How does a binder cover a patch of greasy side chains while also satisfying the polar backbone around its rim? That is the problem posed by this site on an archaeal DUF1805 domain-containing protein. Its strands present isoleucine, leucine and phenylalanine, bordered by loops and a helix. The binder is a helical miniprotein of 94 residues. All structures and binding effects here are predicted by computer, and none should be taken as an experimental result.

The target sequence: MIQIENLSVEGEIYTGIKIDTKPAPIVLITGKKGFLMCGYLNMEAADKTGASAVSISGVNTFDDLLNKDVVKISAKARESGVKEGMKGREALRFL

The starting binder: MNIRQLVIVFKMILEFLINHIDEDDEVFEDHMEEFKKRLSRRFNEFVIANNQDPKEARRIARELERQLRKILKEAAEKFRAKRRRRRRRRRRAA

Predicted starting complex, target first:
């Protein structure tokens, strides 16, 4: 199943994308210029496109992306001020 | 909604799926075409639900479909190239 939804995060509207894969789903939330992504997706690919992206591990839902710690950060996201240990919702403002 | 941002995201998703699909050669292109159709349908439904202007909604949907078709074509060529390299390696090992 493929879900594409509006998500309200701290008064801003973002787009959530979830694809039911096994053993865990692909989950993303798009920001203005970048995105939060699950640990399945390749950070090197994000860097090649110049995307502002962060990776969060162990996620099954959009809430997991928002409430868990950033563990990988693309070069562009780090330039914008994102740091490891931020929650996904905190990082989203820079993306 | 930023179409460029969505294209980047969908490209990354397709690349992940291509690298983790353990299907034989005969079904790969059909599976990816079906996935593209499902993705396009969900995106069209989302765009229509979130735009008051049907003309703008159709324009956005057409542009995404164009970009997804391009991405799928590139992915199919990469998959065929990987398959050709596997066949050559098997022949050398035999």
């Amino acid at each position: 199943m493929i879900q594409i939804e509006n998500l309200s995060v701290e008064g801003e509207i973002y787009t959530g994308i979830k694809i039911d894969t096994k053993p865990a789903p692909i989950v993303l939330i798009t920001g203005k210029k970048g995105f939060l992504m699950c640990g399945y997706l390749n950070m090197e690919a994000a860097d090649k496109t110049g995307a502002s992206a962060v990776s969060i591990s162990g996620v099954n839902t959009f809430d997991d992306l928002l409430n868990k710690d950033v563990v990988k950060i693309s070069a562009k996201a780090r330039e914008s001020g994102v740091k490891e240990g931020m929650k996904g919702r905190e990082a989203l403002r820079f993306l | 909604m930023n179409i460029r941002q969505l294209v980047i995201v969908f490209k990354m998703i397709l690349e992940f799926l291509i690298n983790h699909i353990d299907e034989d050669d005969e079904v790969f292109e059909d599976h990816m075409e079906e996935f593209k159709k499902r993705l396009s349908r969900r995106f069209n439904e989302f765009v229509i639900a979130n735009n008051q202007d049907p003309k703008e909604a159709r324009r956005i949907a057409r542009e995404l479909e164009r970009q997804l078709r391009k991405i799928l074509k590139e992915a199919a060529e990469k998959f065929r190239a990987k398959r050709r390299r596997r066949r050559r390696r098997r022949r050398r090992a035999a």

At the outset, the binder's first helix lays I8, V9, M12, I13 and F16 across a surface that includes target I26, L28 and F35. Its second helix runs beside the target's N-terminal strand. Each variant is built from, and compared with, the best sequence so far, called the working design. Substitutions always refer to the binder.

The first variant combines V9I and F46R. In the first helix, V9 touches target L28 and F35, while in the second, F46 lies against target I4, E5, N6 and T15. Judged against the starting design, the variant's predicted hold is firmer. I9 keeps valine's partners, and R46 hydrogen-bonds to target T15. Neighbouring contacts shift too: binder I8 gains target A51, while binder F10 loses target I17. Fuller packing at 9 or a polar partner for T15 could explain the gain, but their effects cannot be separated. Both carry forward.

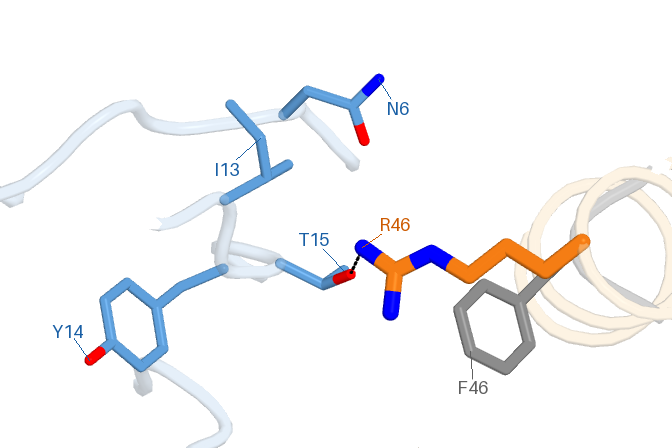
F46R near target N6, I13, Y14 and T15, with the old binder laid onto the new pose, the old side chain gray, the new one orange and target residues blue. Only one of the repeated predictions is pictured each time, with dashes for its possible hydrogen bonds; the text follows the consensus of the predictions, so the two can differ.

Q5D alters a first-helix glutamine that hydrogen-bonds to the backbone of target G31 and G34 and rests against K33. The sequence containing it is predicted to bind about as tightly as before. The shorter aspartate retains only the G34 bond, suggesting that the other contacts add little. Q5 stays.

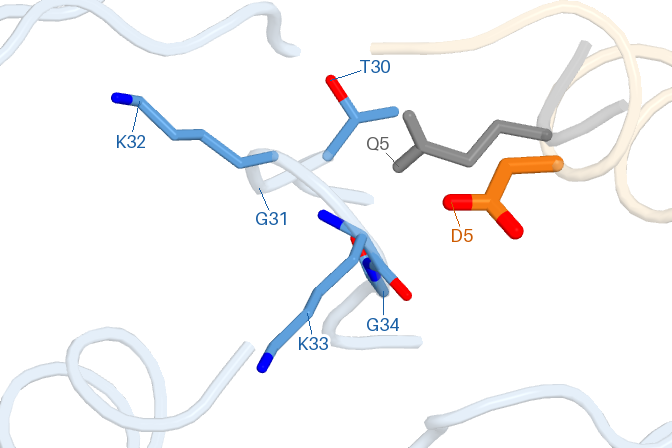
Q5D beside target residues T30 through G34.

R38Y replaces a second-helix arginine that hydrogen-bonds to the backbone of target I2. With it, computed binding comes out far weaker than for the working design. No reliable pose emerges, so there are no new contacts to inspect. A rigid ring may be unable to reach the backbone as a flexible, charged chain does. R38 is retained.

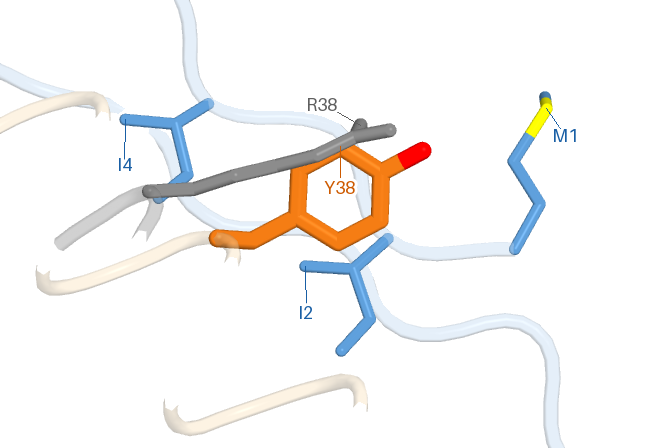
R38Y with target M1, I2 and I4.

I9F puts an aromatic ring where isoleucine meets target L28 and F35. This variant's modelled hold is much looser than the working design's, and its placement on the target is uncertain. Both side chains are hydrophobic, so the likely trouble is size and shape in a confined space. I9 remains.

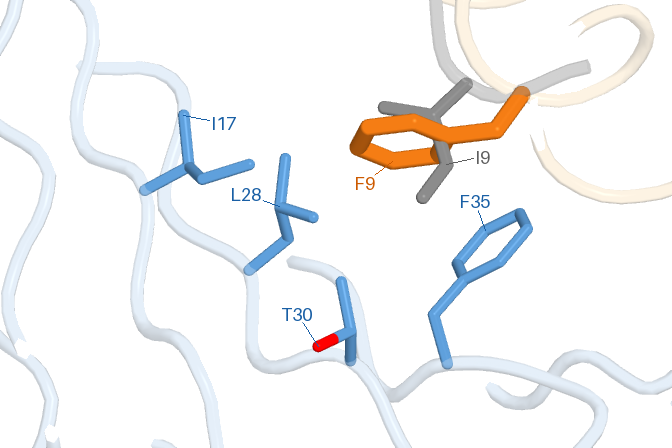
I9F among target I17, L28, T30 and F35.

R38F returns to the arginine bonded to the backbone of target I2. The sequence containing it is expected to bind far more loosely, and it has no dependable pose. Phenylalanine's side chain cannot donate a conventional hydrogen bond, but tyrosine's can and fares badly too, which points to a poor fit for rings here. The substitution is dropped.

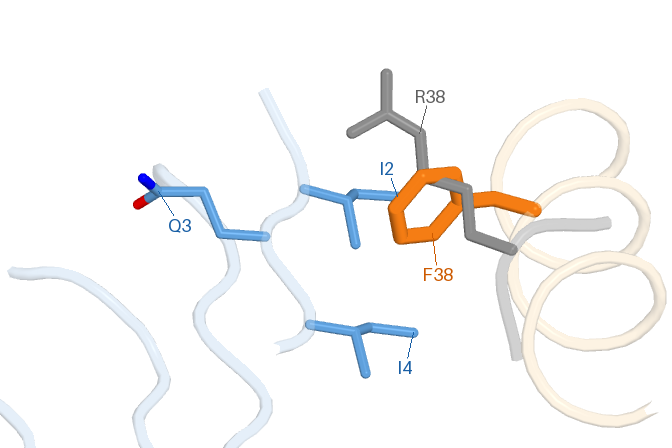
R38F beside target I2, Q3 and I4.

L72G removes a third-helix side chain that has no persistent contact with the target. Predicted binding comes out about equal to the working design's. Glycine makes no lasting contact either, and binder R42 loses a hydrogen bond to target N6 at no evident cost. Glycine tends to destabilize helices, so this result is no assurance about folding. L72 is kept.

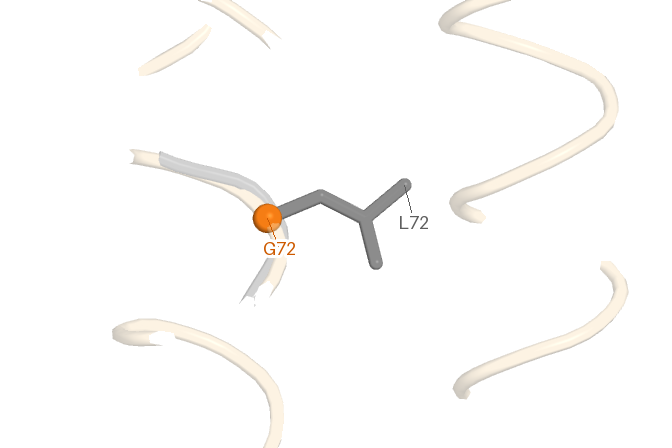
L72G, with no target residue near enough to draw.

M12L changes a first-helix methionine that touches target F35, M37, L41 and A46. Against the working design, the variant's computed hold is firmer. Leucine keeps F35 and A46, gives up M37 and L41, and adds A45. Its compact, branched shape may sit better against the small alanines of the target helix, and it has less flexibility to lose on binding. L12 joins the working design.

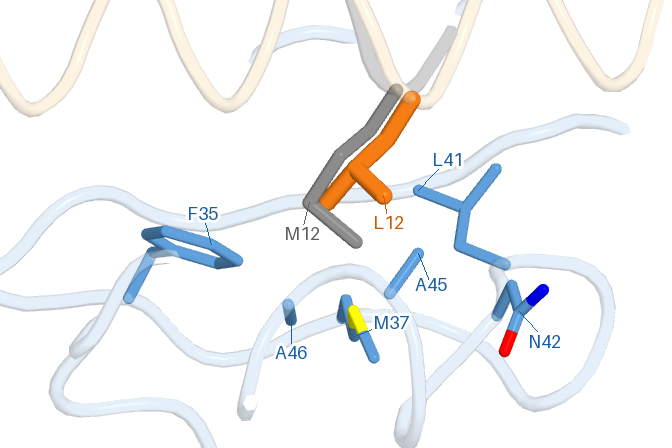
M12L amid target F35, M37, L41, N42, A45 and A46.

The next variant pairs I9V with F16I, both in the first helix. I9 contacts target L28 and F35, and F16 contacts target I26 and Y40. This sequence is predicted to bind much more loosely. Both new residues keep those partners, and I16 adds target M37. However, binder I8 loses target F35 and A51, and binder I13 loses target I19. Shrinking both side chains may change how the helix sits, though neither can be blamed individually. Both are discarded.

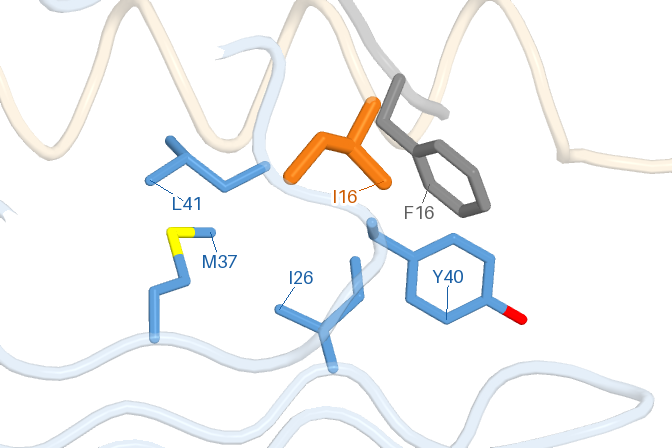
F16I with target I26, M37, Y40 and L41.

F35L trims the binder's own F35, a second-helix residue covering target I2, I4, I17 and I19. Modelled binding comes out roughly level with the working design's. Leucine reaches only I2 and I19, but binder L39 picks up target I17, perhaps compensating. This cluster of isoleucines seems to accept either hydrophobic shape. The phenylalanine stays.

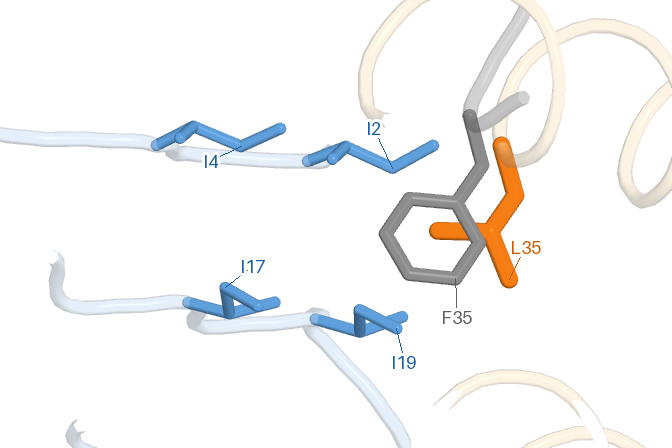
Binder F35L facing target I2, I4, I17 and I19.

L39D and R42Y arrive together in the second helix. L39 touches target I4, while R42 lies against I4 and hydrogen-bonds to its backbone and to target N6. The variant's predicted hold is far looser than the working design's. Y42 preserves the I4 interactions without the N6 bond, D39 has no lasting target contact, and binder F35 loses target I17. A carboxylate beside a greasy strand is a plausible liability, but the tyrosine could also be responsible. Neither is adopted.

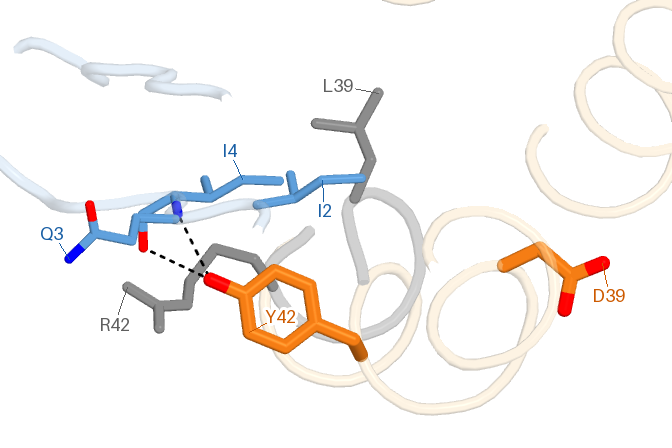
R42Y and L39D near target I2, Q3 and I4, with the old binder laid onto the new pose.

Another pair is F16Y and V47L. F16 meets target I26 and Y40, whereas V47, in the second helix, has no regular target contact. The sequence containing both is computed to bind more tightly. Y16 keeps the ring's partners and adds target L41, L47 still lacks a regular contact, and binder R46 gains a hydrogen bond to the backbone of target I13. Tyrosine is the more direct explanation, but no hydrogen bond is seen for its hydroxyl, and an indirect effect of L47 is possible. Both carry forward.

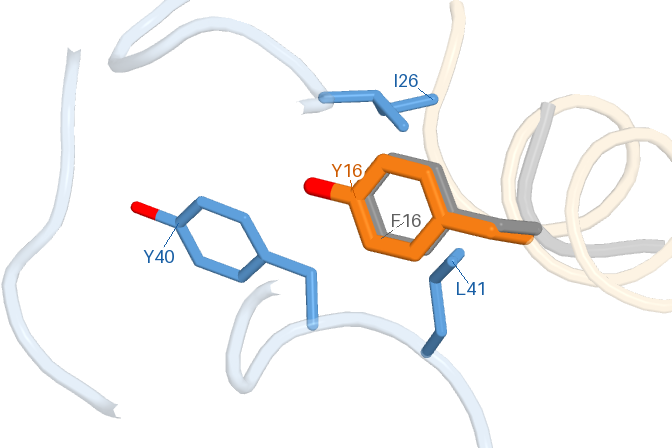
F16Y against target I26, Y40 and L41.

A75E introduces a charge at a third-helix alanine with no sustained target contact. With it, predicted binding comes out weaker than for the working design. Glutamate makes no sustained contact either, so the interface contacts do not explain the loss. A75 remains.

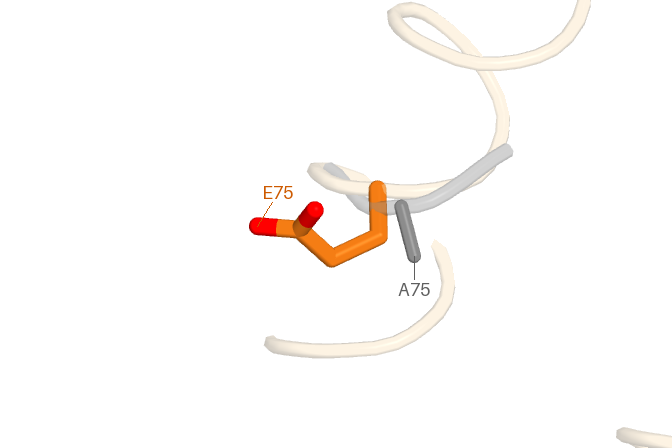
A75E, with no target residue close enough to show.

I9S places a small polar residue where isoleucine meets target L28 and F35. The variant's modelled hold is much looser than the working design's. Serine touches L28 but loses F35, and contacts around binder M1 and Q5 rearrange. It probably leaves a hydrophobic space underfilled. Together with I9F, this suggests that position 9 needs a medium-sized aliphatic side chain. I9 is retained.

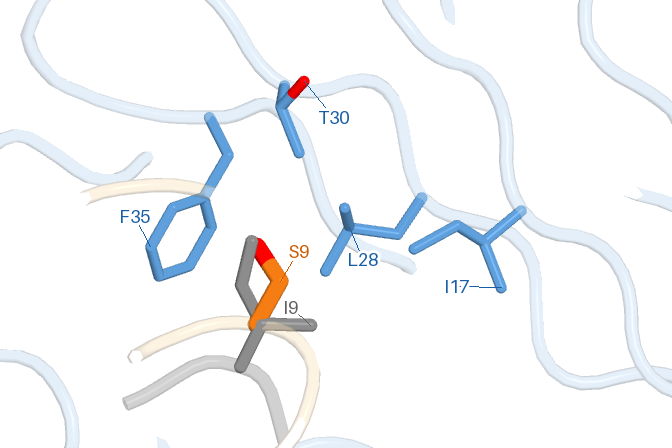
I9S among target I17, L28, T30 and F35.

R42H changes the arginine that lies against target I4 and hydrogen-bonds to its backbone and to target N6. The sequence containing it is expected to bind more tightly. Histidine gives up those bonds, stays against I4, and both touches and hydrogen-bonds to target T15. Binder R46 also loses its bond to the backbone of target I13. A small polar ring may suit this spot between an isoleucine and a threonine well enough to outweigh those losses. H42 enters the working design.

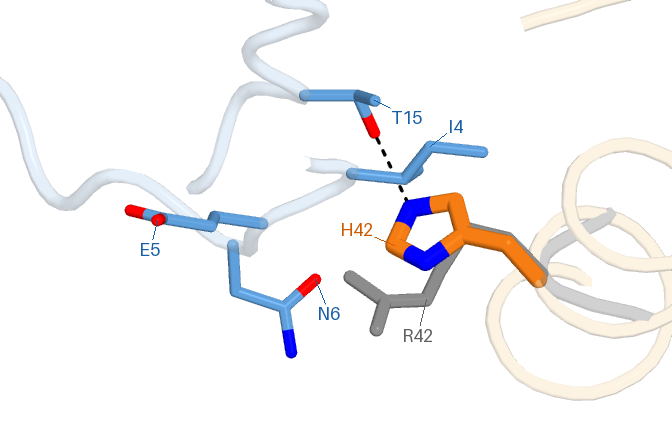
R42H with target I4, E5, N6 and T15.

R38K replaces the arginine that now both touches target I2 and hydrogen-bonds to its backbone. Computed binding comes out about equal to the working design's. Lysine preserves both interactions, while binder I13 gains target L41 and binder H42 gains target E5. Given the aromatic results, a long, flexible, positively charged donor appears to be what fits here. R38 stays.

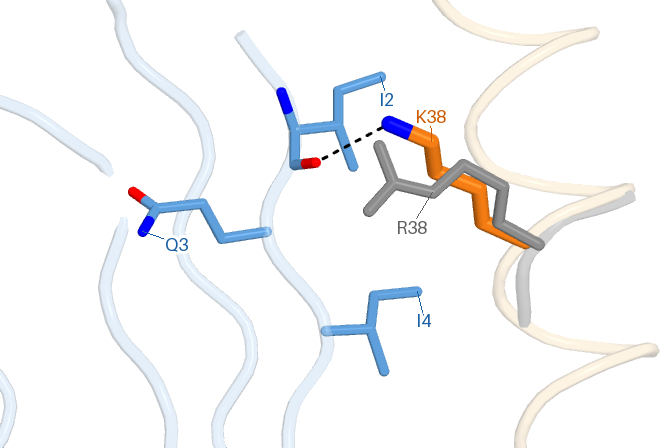
R38K beside target I2, Q3 and I4.

Q5D and R38K are then combined, altering the glutamine that meets target G31, K33 and G34 and the arginine at target I2. The predicted hold is neither firmer nor looser than the working design's. D5 keeps the G34 backbone bond, loses G31 and K33, and touches target F35, while K38 maintains the I2 interactions. The backbone bonds that survive may be sufficient. Neither substitution is carried forward.

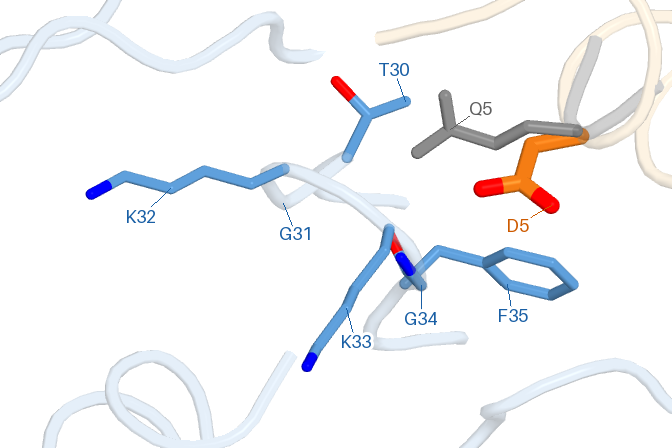
Q5D with target residues T30 through F35.

H31I changes a second-helix histidine that only grazes target I2. The sequence containing it is modelled to bind with essentially unchanged tightness. Isoleucine brushes target I2 and I19, probably too lightly for its hydrophobic surface to matter. H31 is kept.

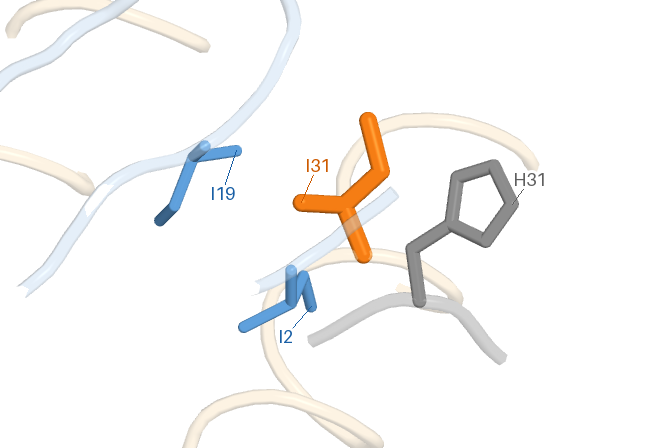
H31I near target I2 and I19.

The best design overall is the one produced by R42H, carrying V9I, M12L, F16Y, R42H, F46R and V47L. It is predicted to bind far better than the start, and its interface is modelled with confidence.

Its sequence: MNIRQLVIIFKLILEYLINHIDEDDEVFEDHMEEFKKRLSRHFNERLIANNQDPKEARRIARELERQLRKILKEAAEKFRAKRRRRRRRRRRAA

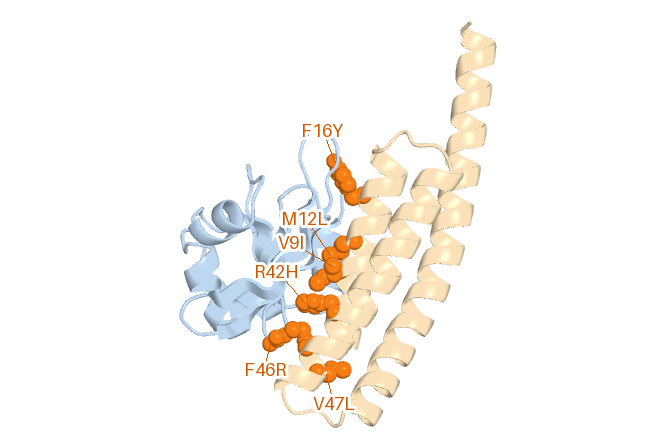
The whole final complex, with the target pale blue, the binder pale orange and side chains that differ from the start shown as orange spheres.

For this target, the predictions favor a hydrophobic first helix with carefully matched side chains. Binder position 9 suits a medium aliphatic residue such as isoleucine against target L28 and F35, and position 12 prefers leucine to methionine beside target F35 and A46. Binder I8 and I13 extend that surface, though neither is varied. An aromatic residue at 16 appears to suit target I26, Y40 and L41, but that evidence comes only from paired substitutions. At the rim, glutamine or aspartate at 5 can bond to the backbone of target G34.

On the second helix, the predictions favor phenylalanine or leucine at 35 over the target's isoleucines, arginine or lysine at 38 for the backbone of target I2, and histidine at 42 beside target I4 and T15. Binder L39 and R46 complete this face, touching target I4 and I13 respectively, although their separate contributions are unknown. The choices to avoid are phenylalanine or serine at 9, aromatic rings at 38, the pairs I9V with F16I and L39D with R42Y, and, for reasons the contacts do not reveal, glutamate at 75.